Binder design review: a minibinder for a DUF5615 domain-containing protein

The target is a bacterial DUF5615 domain-containing protein, or possibly one domain of it.

Target sequence: MRLLFDQNLPPRLVTTLVTMYPGSVHVSMVGFDRAADRLVSDYACDHGYIVVTKDADFTELALASGSGLKVVWLRLGNCTTSKIEMVLRDCREAISRLGEDPDARVLSLE

Starting binder sequence: MKPVRRRFEGRYLVLDAEVENEEERREAFREFERIREQLKRLFPSIRRRLQFKIKLGGRRAVYYFNLDALRRALQ

The predicted pose of the binder on its target:
């Protein structure tokens, strides 16, 4: 499973999670750190990424008919990078289920 | 394990499970899968979206599904 971290998430998550989520990237590493959400979504679908975001706007794109986009929606409130890392580690199985289920589009984590 | 409950929240059909441990969580997923397969056959609504909410202790994870894509695949 490869994750694409949205611009509002720390890029260091790529490095700190490399063992569990190898091949993951941050939007800044692929030139999309200021791109419209639709362009980020298209890139994720084309390259097989699950988008990780705090932003509800990606969930609307993922639930749109025919998109194919999959999103992990972090509803953690004001939190540290360490909290985000911990949640992504603890929820590895849940994220795997999101990736494997052809009908599942969004997984929100609280 | 309490039964998986069904209700509407706005544009979502919500399947709601409250479980005490990982074994019950797996059971809730199996029941959710059975209900989802039945719903796919009976109610191929374009605008309905399915949520599966699992609450284990205080932690909550919510899966959102788009049934519209599945209906197109079956054509």
């Amino acid at each position: 499973m490869r994750l694409l971290f949205d611009q509002n998430l720390p890029p260091r998550l790529v490095t700190t999670l490399v063992t569990m989520y190898p091949g993951s990237v941050h939007v800044s590493m692929v030139g999309f750190d200021r791109a419209a959400d639709r362009l980020v979504s298209d890139y994720a679908c084309d390259h097989g990424y699950i988008v990780v975001t705090k932003d509800a706007d990606f969930t609307e794109l993922a639930l749109a008919s025919g998109s194919g986009l999959k999103v992990v929606w972090l509803r953690l409130g004001n939190c540290t990078t360490s909290k985000i890392e911990m949640v992504l580690r603890d929820c590895r199985e849940a994220i795997s289920r999101l990736g494997e289920d052809p009908d599942a589009r969004v997984l929100s984590l609280e | 394990m309490k039964p998986v409950r069904r209700r509407f929240e706005g544009r979502y059909l919500v399947l709601d499970a409250e479980v005490e441990n990982e074994e019950e969580r797996r059971e809730a997923f199996r029941e959710f899968e059975r209900i989802r397969e039945q719903l796919k056959r009976l109610f191929p609504s374009i605008r309905r979206r399915l949520q599966f909410k699992i609450k284990l202790g205080g932690r909550r994870a919510v899966y959102y599904f788009n049934l519209d894509a599945l209906r197109r695949a079956l054509q």

All structures and binding effects described here are computed, and none is a laboratory measurement.

Variant 1. In the Y63F variant, predicted recognition of the target is poorer. Y63, on the binder's fourth strand, lies against target A94, R97 and L107 and hydrogen-bonds to the backbone of A94. Phenylalanine keeps the ring but lacks the hydroxyl, and the variant cannot be placed reliably on the target. This suggests that the hydroxyl helps fix the ring in position. The starting design remains the current lead.

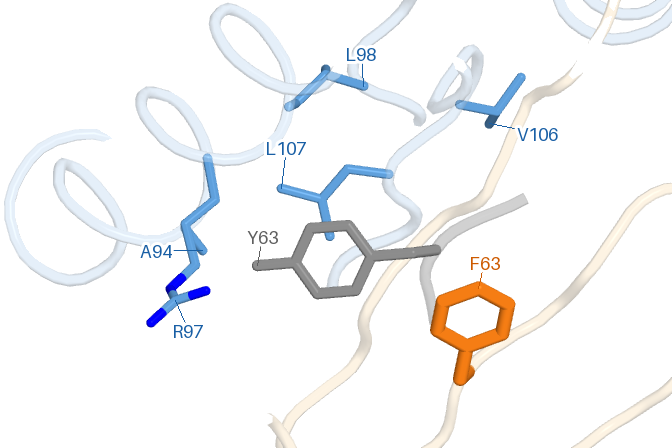
Y63F laid onto the earlier pose near target A94, R97, L98, V106 and L107, with the old side chain gray, the new one orange and target residues blue. Each close-up shows one of several predicted models, with close polar atoms joined by dashes; the description keeps to bonds found in a majority of the models.

Variant 2. For this binder, R60Y is predicted to be roughly binding-neutral. R60, on the fourth strand, meets target E110 through a backbone hydrogen bond, packing and a salt bridge. Tyrosine keeps only the backbone bond, while binder R26 gains a salt bridge to target E93. Either the original charge pair matters little or the new one compensates. The change is not kept.

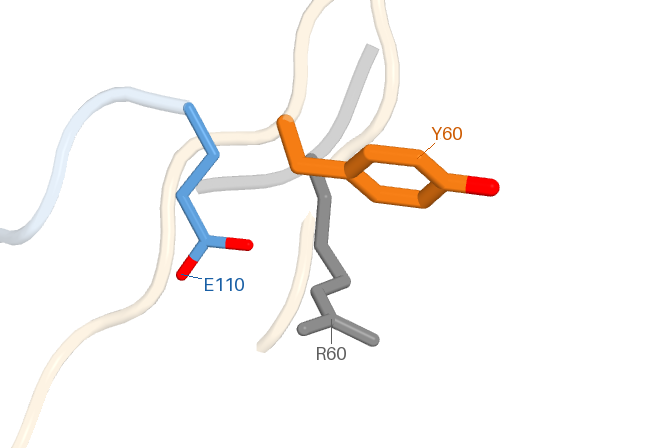
R60Y beside target E110.

Variant 3. With F29Y installed, the design is expected to prove a superior binder. F29, in the binder's first helix, rests against target R97, and tyrosine does the same. Its hydroxyl may suit the polar surroundings of an arginine, but no new hydrogen bond appears, so the contacts leave the gain unexplained. This variant becomes the current lead.

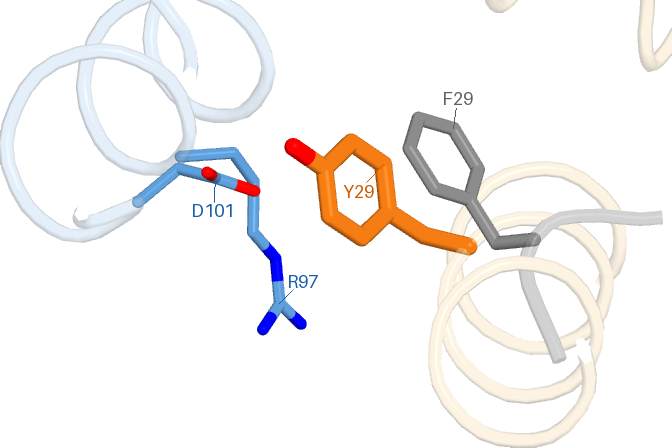
F29Y beside target R97 and D101.

Variant 4. With Y63F+F65L, predicted binding comes out much weaker than for the current lead. In the lead, binder Y63 bonds to the backbone of target A94 and contacts A94, R97, L98 and L107, while F65, on the same strand, sits against target D103 and A104. The variant has no dependable binding pose. Y63F was already unfavorable alone, but this pair cannot show how the loss divides. Both changes are dropped.

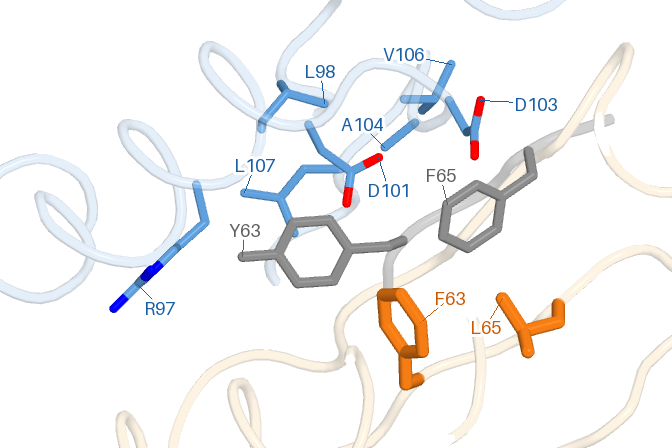
Y63F+F65L laid onto the earlier pose near target R97, L98, D101, D103, A104, V106 and L107.

Variant 5. A quick pass on L74V suggests that it hurts predicted binding. L74, in a loop near the binder's C-terminus, touches target A56 and W73. Valine makes no lasting contact there, plausibly because it is too short to reach. A backbone hydrogen bond between binder N66 and target D103 appears but apparently does not compensate. The lead keeps L74.

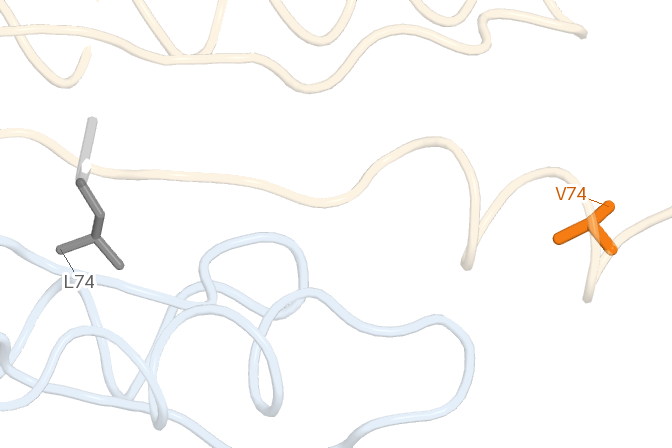
L74V with the old binder laid onto the new pose, where no target residue is close enough to be drawn.

Variant 6. In the F65L variant, predicted recognition of the target is far poorer. Binder F65 lies against target D103 and A104, and with the smaller, nonaromatic leucine the model finds no trustworthy placement. The change is therefore damaging in this lead even without Y63F. Perhaps the binder, as seated here, relies on the ring's contact area. F65 stays.

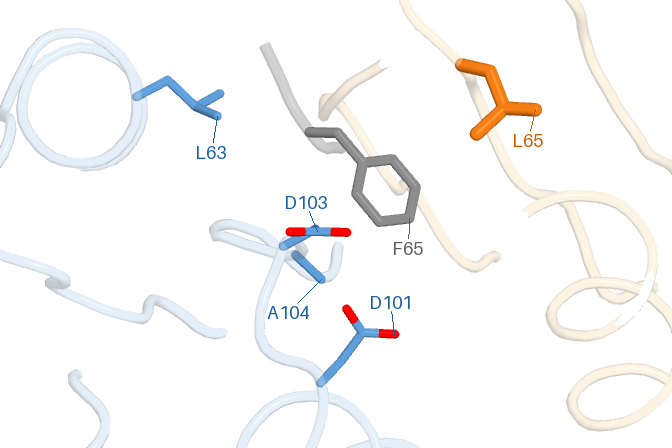
F65L laid onto the earlier pose near target L63, D101, D103 and A104.

Variant 7. For this binder, Y63I is predicted to hinder binding severely. Isoleucine removes both the hydroxyl that bonds to target A94 and the ring that lies among A94, R97, L98 and L107, and the docking becomes uncertain. Taken with Y63F, this implies that a hydrophobic side chain is not enough and that the site favors tyrosine's reach and polar tip. The change is rejected.

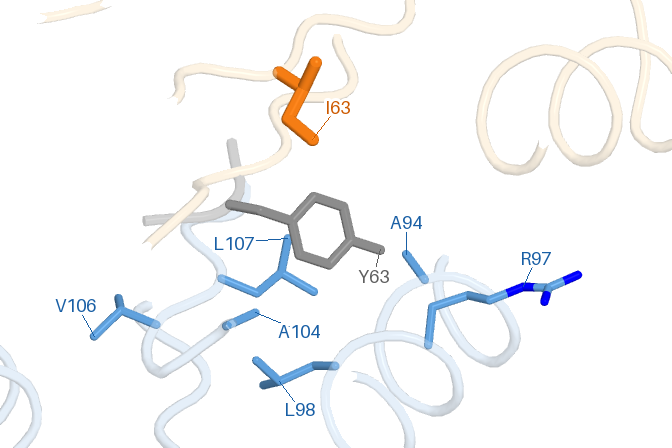
Y63I laid onto the earlier pose near target A94, R97, L98, A104, V106 and L107.

Variant 8. With Y29G+L67F installed, the design is expected to prove a markedly inferior binder. In the lead, binder Y29 leans on target R97, and L67, on the fourth strand, touches target L63. No credible pose emerges for the variant. Glycine removes the ring and tends to destabilize helices, while phenylalanine may crowd position 67. Either could be responsible, and neither is kept.

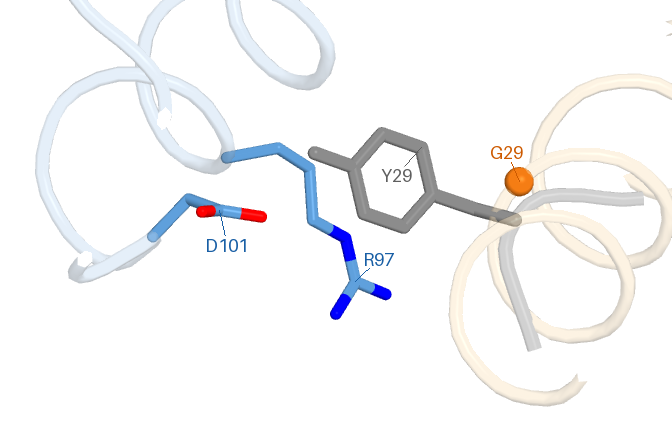
The Y29G change laid onto the earlier pose near target R97 and D101.

Variant 9. With V62R, predicted binding comes out far weaker than for the current lead. Binder V62 forms a backbone hydrogen bond with target S108, part of the pairing between the fourth strand and a target strand. Arginine could in principle make the same bond, yet the complex is no longer modelled with confidence. Replacing a compact, strand-favoring residue with a long, charged one may disturb the pairing. V62 stays.

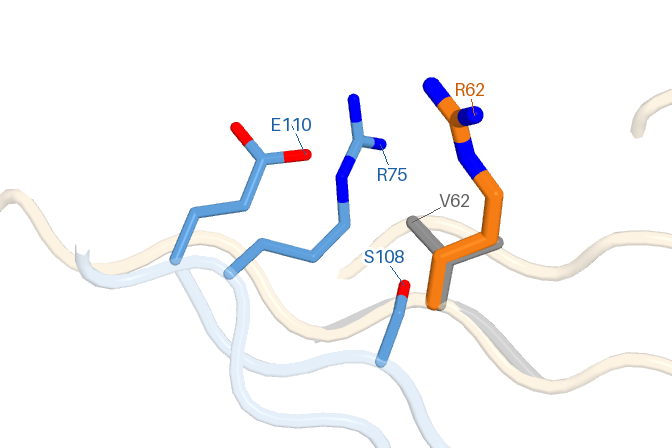
V62R near target R75, S108 and E110.

Variant 10. On a quick pass, R25K+N66V seems to help predicted binding. In the first helix, R25 only grazes target A94, whereas K25 forms a salt bridge with target E93. On the fourth strand, N66 is in marginal contact with target L63, whereas V66 nestles against L63 and R105 and makes a backbone hydrogen bond with target D103. The pose shifts too: binder R47 meets target S65, R49 bonds to the backbone of target L63, and L67 meets target D103. The charge pair and the strand-favoring valine are both plausible contributors, but their effects cannot be separated. Both join F29Y in the new lead.

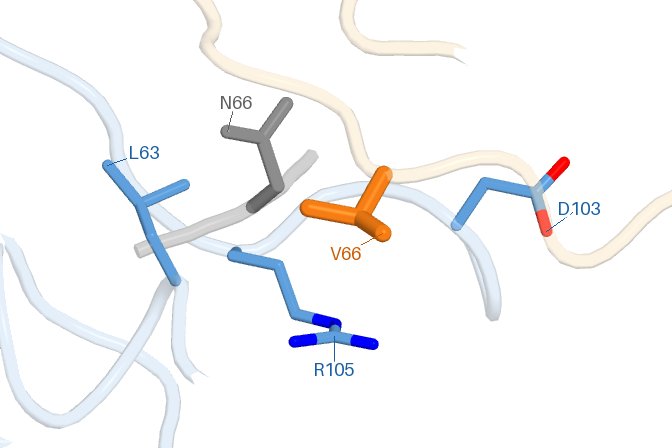
The N66V change near target L63, D103 and R105, with the old binder laid onto the new pose.

Variant 11. In the R72V variant, predicted recognition of the target is poorer. Position 72 lies in the binder's C-terminal loop, and neither residue there holds a consistent contact with the target. Binder R71 gains a salt bridge to target D103, and R47 loses its packing against target S65. These indirect shifts do not clearly explain the decline. The lead keeps R72.

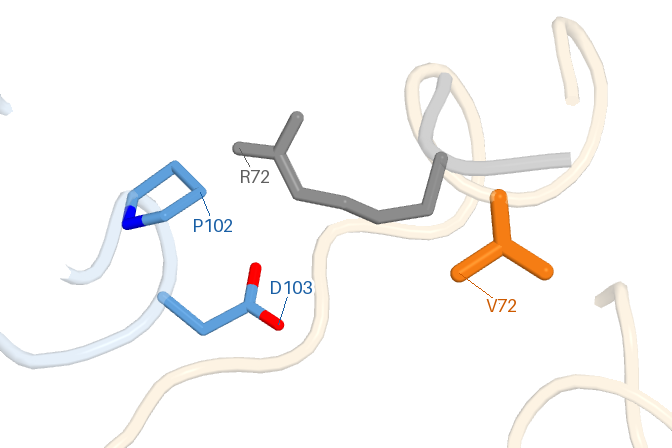
R72V near target P102 and D103.

Variant 12. For this binder, F65R is predicted to hinder binding greatly. Binder F65 still sits against target D103 and A104. Although arginine might be expected to pair with the aspartate, the variant finds no well-defined pose. The position probably calls for nonpolar packing, which a flexible, charged side chain supplies poorly. The change is dropped.

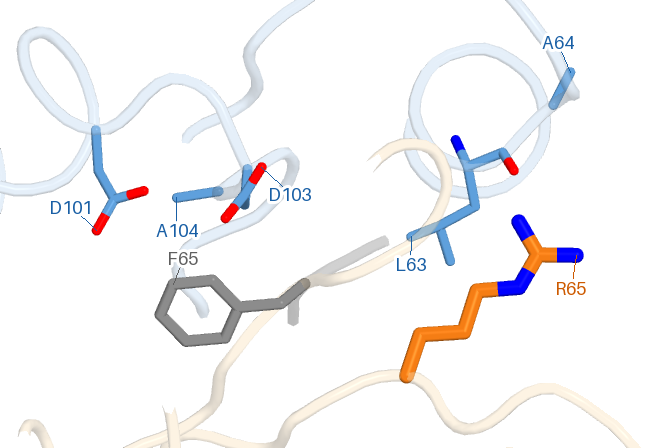
F65R laid onto the earlier pose near target L63, A64, D101, D103 and A104.

Variant 13. With Y64A installed, the design is expected to prove a far inferior binder. Y64, within the binder's fourth strand, makes backbone hydrogen bonds with target R105 and V106 and rests against V106. Alanine has the same backbone groups, but its placement on the target is unreliable. The large side chain likely supports the pairing through both packing and strand preference. Y64 stays.

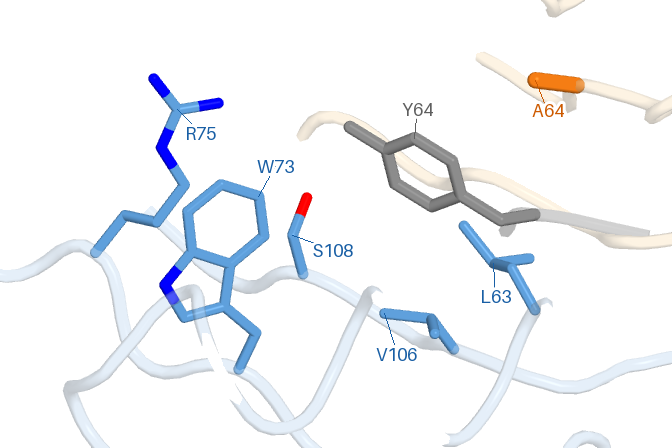
Y64A laid onto the earlier pose near target L63, W73, R75, V106 and S108.

Variant 14. With R47Y, predicted binding comes out much weaker than for the current lead. R47, on the binder's third strand, touches and hydrogen-bonds to target S65, while lying near the like-charged target R105. Tyrosine would remove that possible repulsion, yet no convincing complex results. A rigid ring may fit here less easily than a flexible polar chain, though the cause is uncertain. R47 is retained.

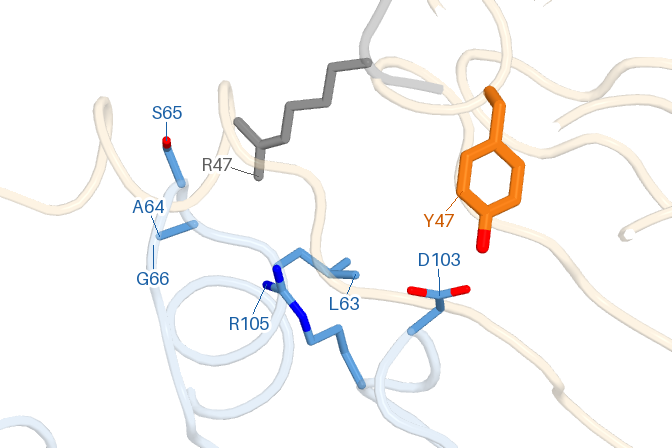
R47Y laid onto the earlier pose near target L63, A64, S65, G66, D103 and R105.

Variant 15. A quick pass on K40Q leaves predicted binding about the same. K40, in the binder's first helix, forms a salt bridge with target D103, and glutamine replaces it with a hydrogen bond to the same residue. A neutral polar partner thus appears sufficient here. The lead keeps K40.

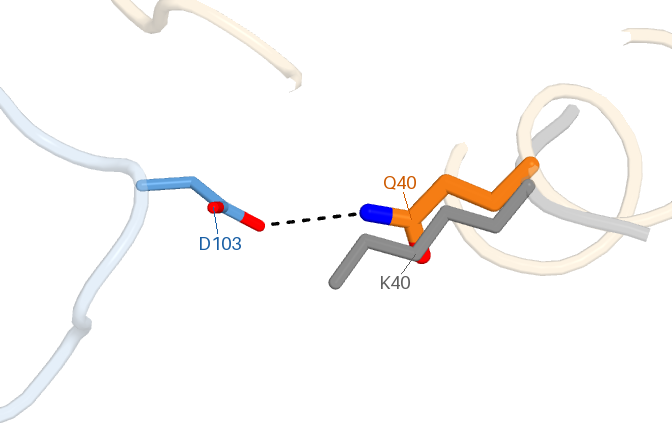
K40Q beside target D103.

Variant 16. In the K25R+A61K variant, predicted recognition of the target is far poorer. In the lead, binder K25 pairs with target E93, and A61, on the fourth strand, just brushes target L107, S108 and L109. The variant's pose is too uncertain to interpret. Earlier leads carried R25, so suspicion falls more on a long, charged lysine beside the target's leucines, but A61K is not tested alone. Neither change is kept.

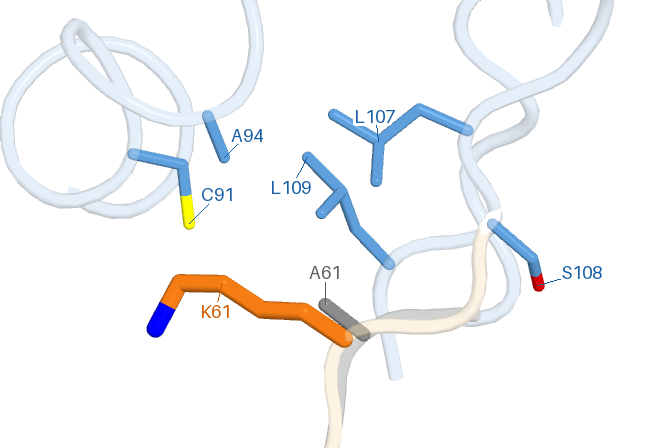
The A61K change near target C91, A94, L107, S108 and L109.

Variant 17. For this binder, F65L is predicted to help binding greatly. Leucine sits against target D103 and A104 just as phenylalanine does. Binder E33 is no longer close to the like-charged target D101, and R47 loses its packing against target S65. The lost repulsion may help, but the contacts hardly account for so large a gain. The same change was very unfavorable in variant 6, and the only sequence difference is R25K+N66V. The shifted pose that came with that pair may suit a smaller nonpolar residue. This variant becomes the current lead.

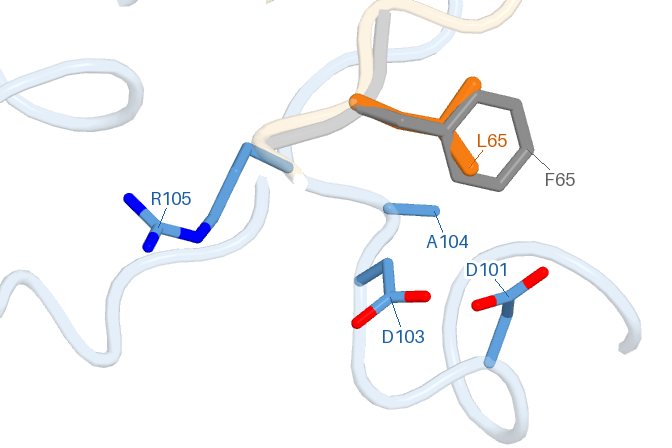
F65L near target D101, D103, A104 and R105.

The best design overall is variant 17, which carries R25K+F29Y+F65L+N66V. It is predicted to bind far better than the starting design, and its interface is modelled with confidence.

Final binder sequence: MKPVRRRFEGRYLVLDAEVENEEEKREAYREFERIREQLKRLFPSIRRRLQFKIKLGGRRAVYYLVLDALRRALQ

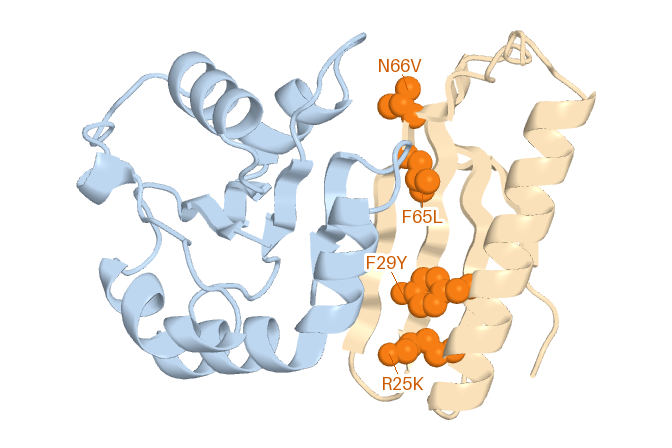
The whole final complex, with the target pale blue, the binder pale orange and the side chains that differ from the start as orange spheres.

For this target, the predictions favor a binder strand that pairs with the stretch from target D103 to E110, using the backbones of binder positions 60, 62, 64 and 66. Along that strand, they favor tyrosine at 63, to contact target A94, R97, L98 and L107 and bond to the A94 backbone, and a large side chain such as tyrosine at 64, against target V106. Valine suits 62 and, as tested together with K25, position 66. Position 65 favors a nonpolar residue against target D103 and A104, with leucine preferred over phenylalanine only once R25K+N66V is present.

The binder's first helix supplies a second contact surface. The favored arrangement has tyrosine at 29 against target R97, lysine at 25 facing target E93, and R36 and K40 facing the acidic target loop at D101 and D103. Individual salt bridges can be negotiable, since Q40 and Y60 leave predicted binding about level.

The predictions argue against losing the tyrosine at binder position 63, trimming 64 to alanine, and placing arginine at 62 or 65. Lysine at 61 and the Y29G+L67F pair also warrant caution, though the evidence comes from combined changes. Outside the main strand, R47, R72 and L74 each fare better than the replacement tried. After a shift in pose, a previously unfavorable change can be worth testing again.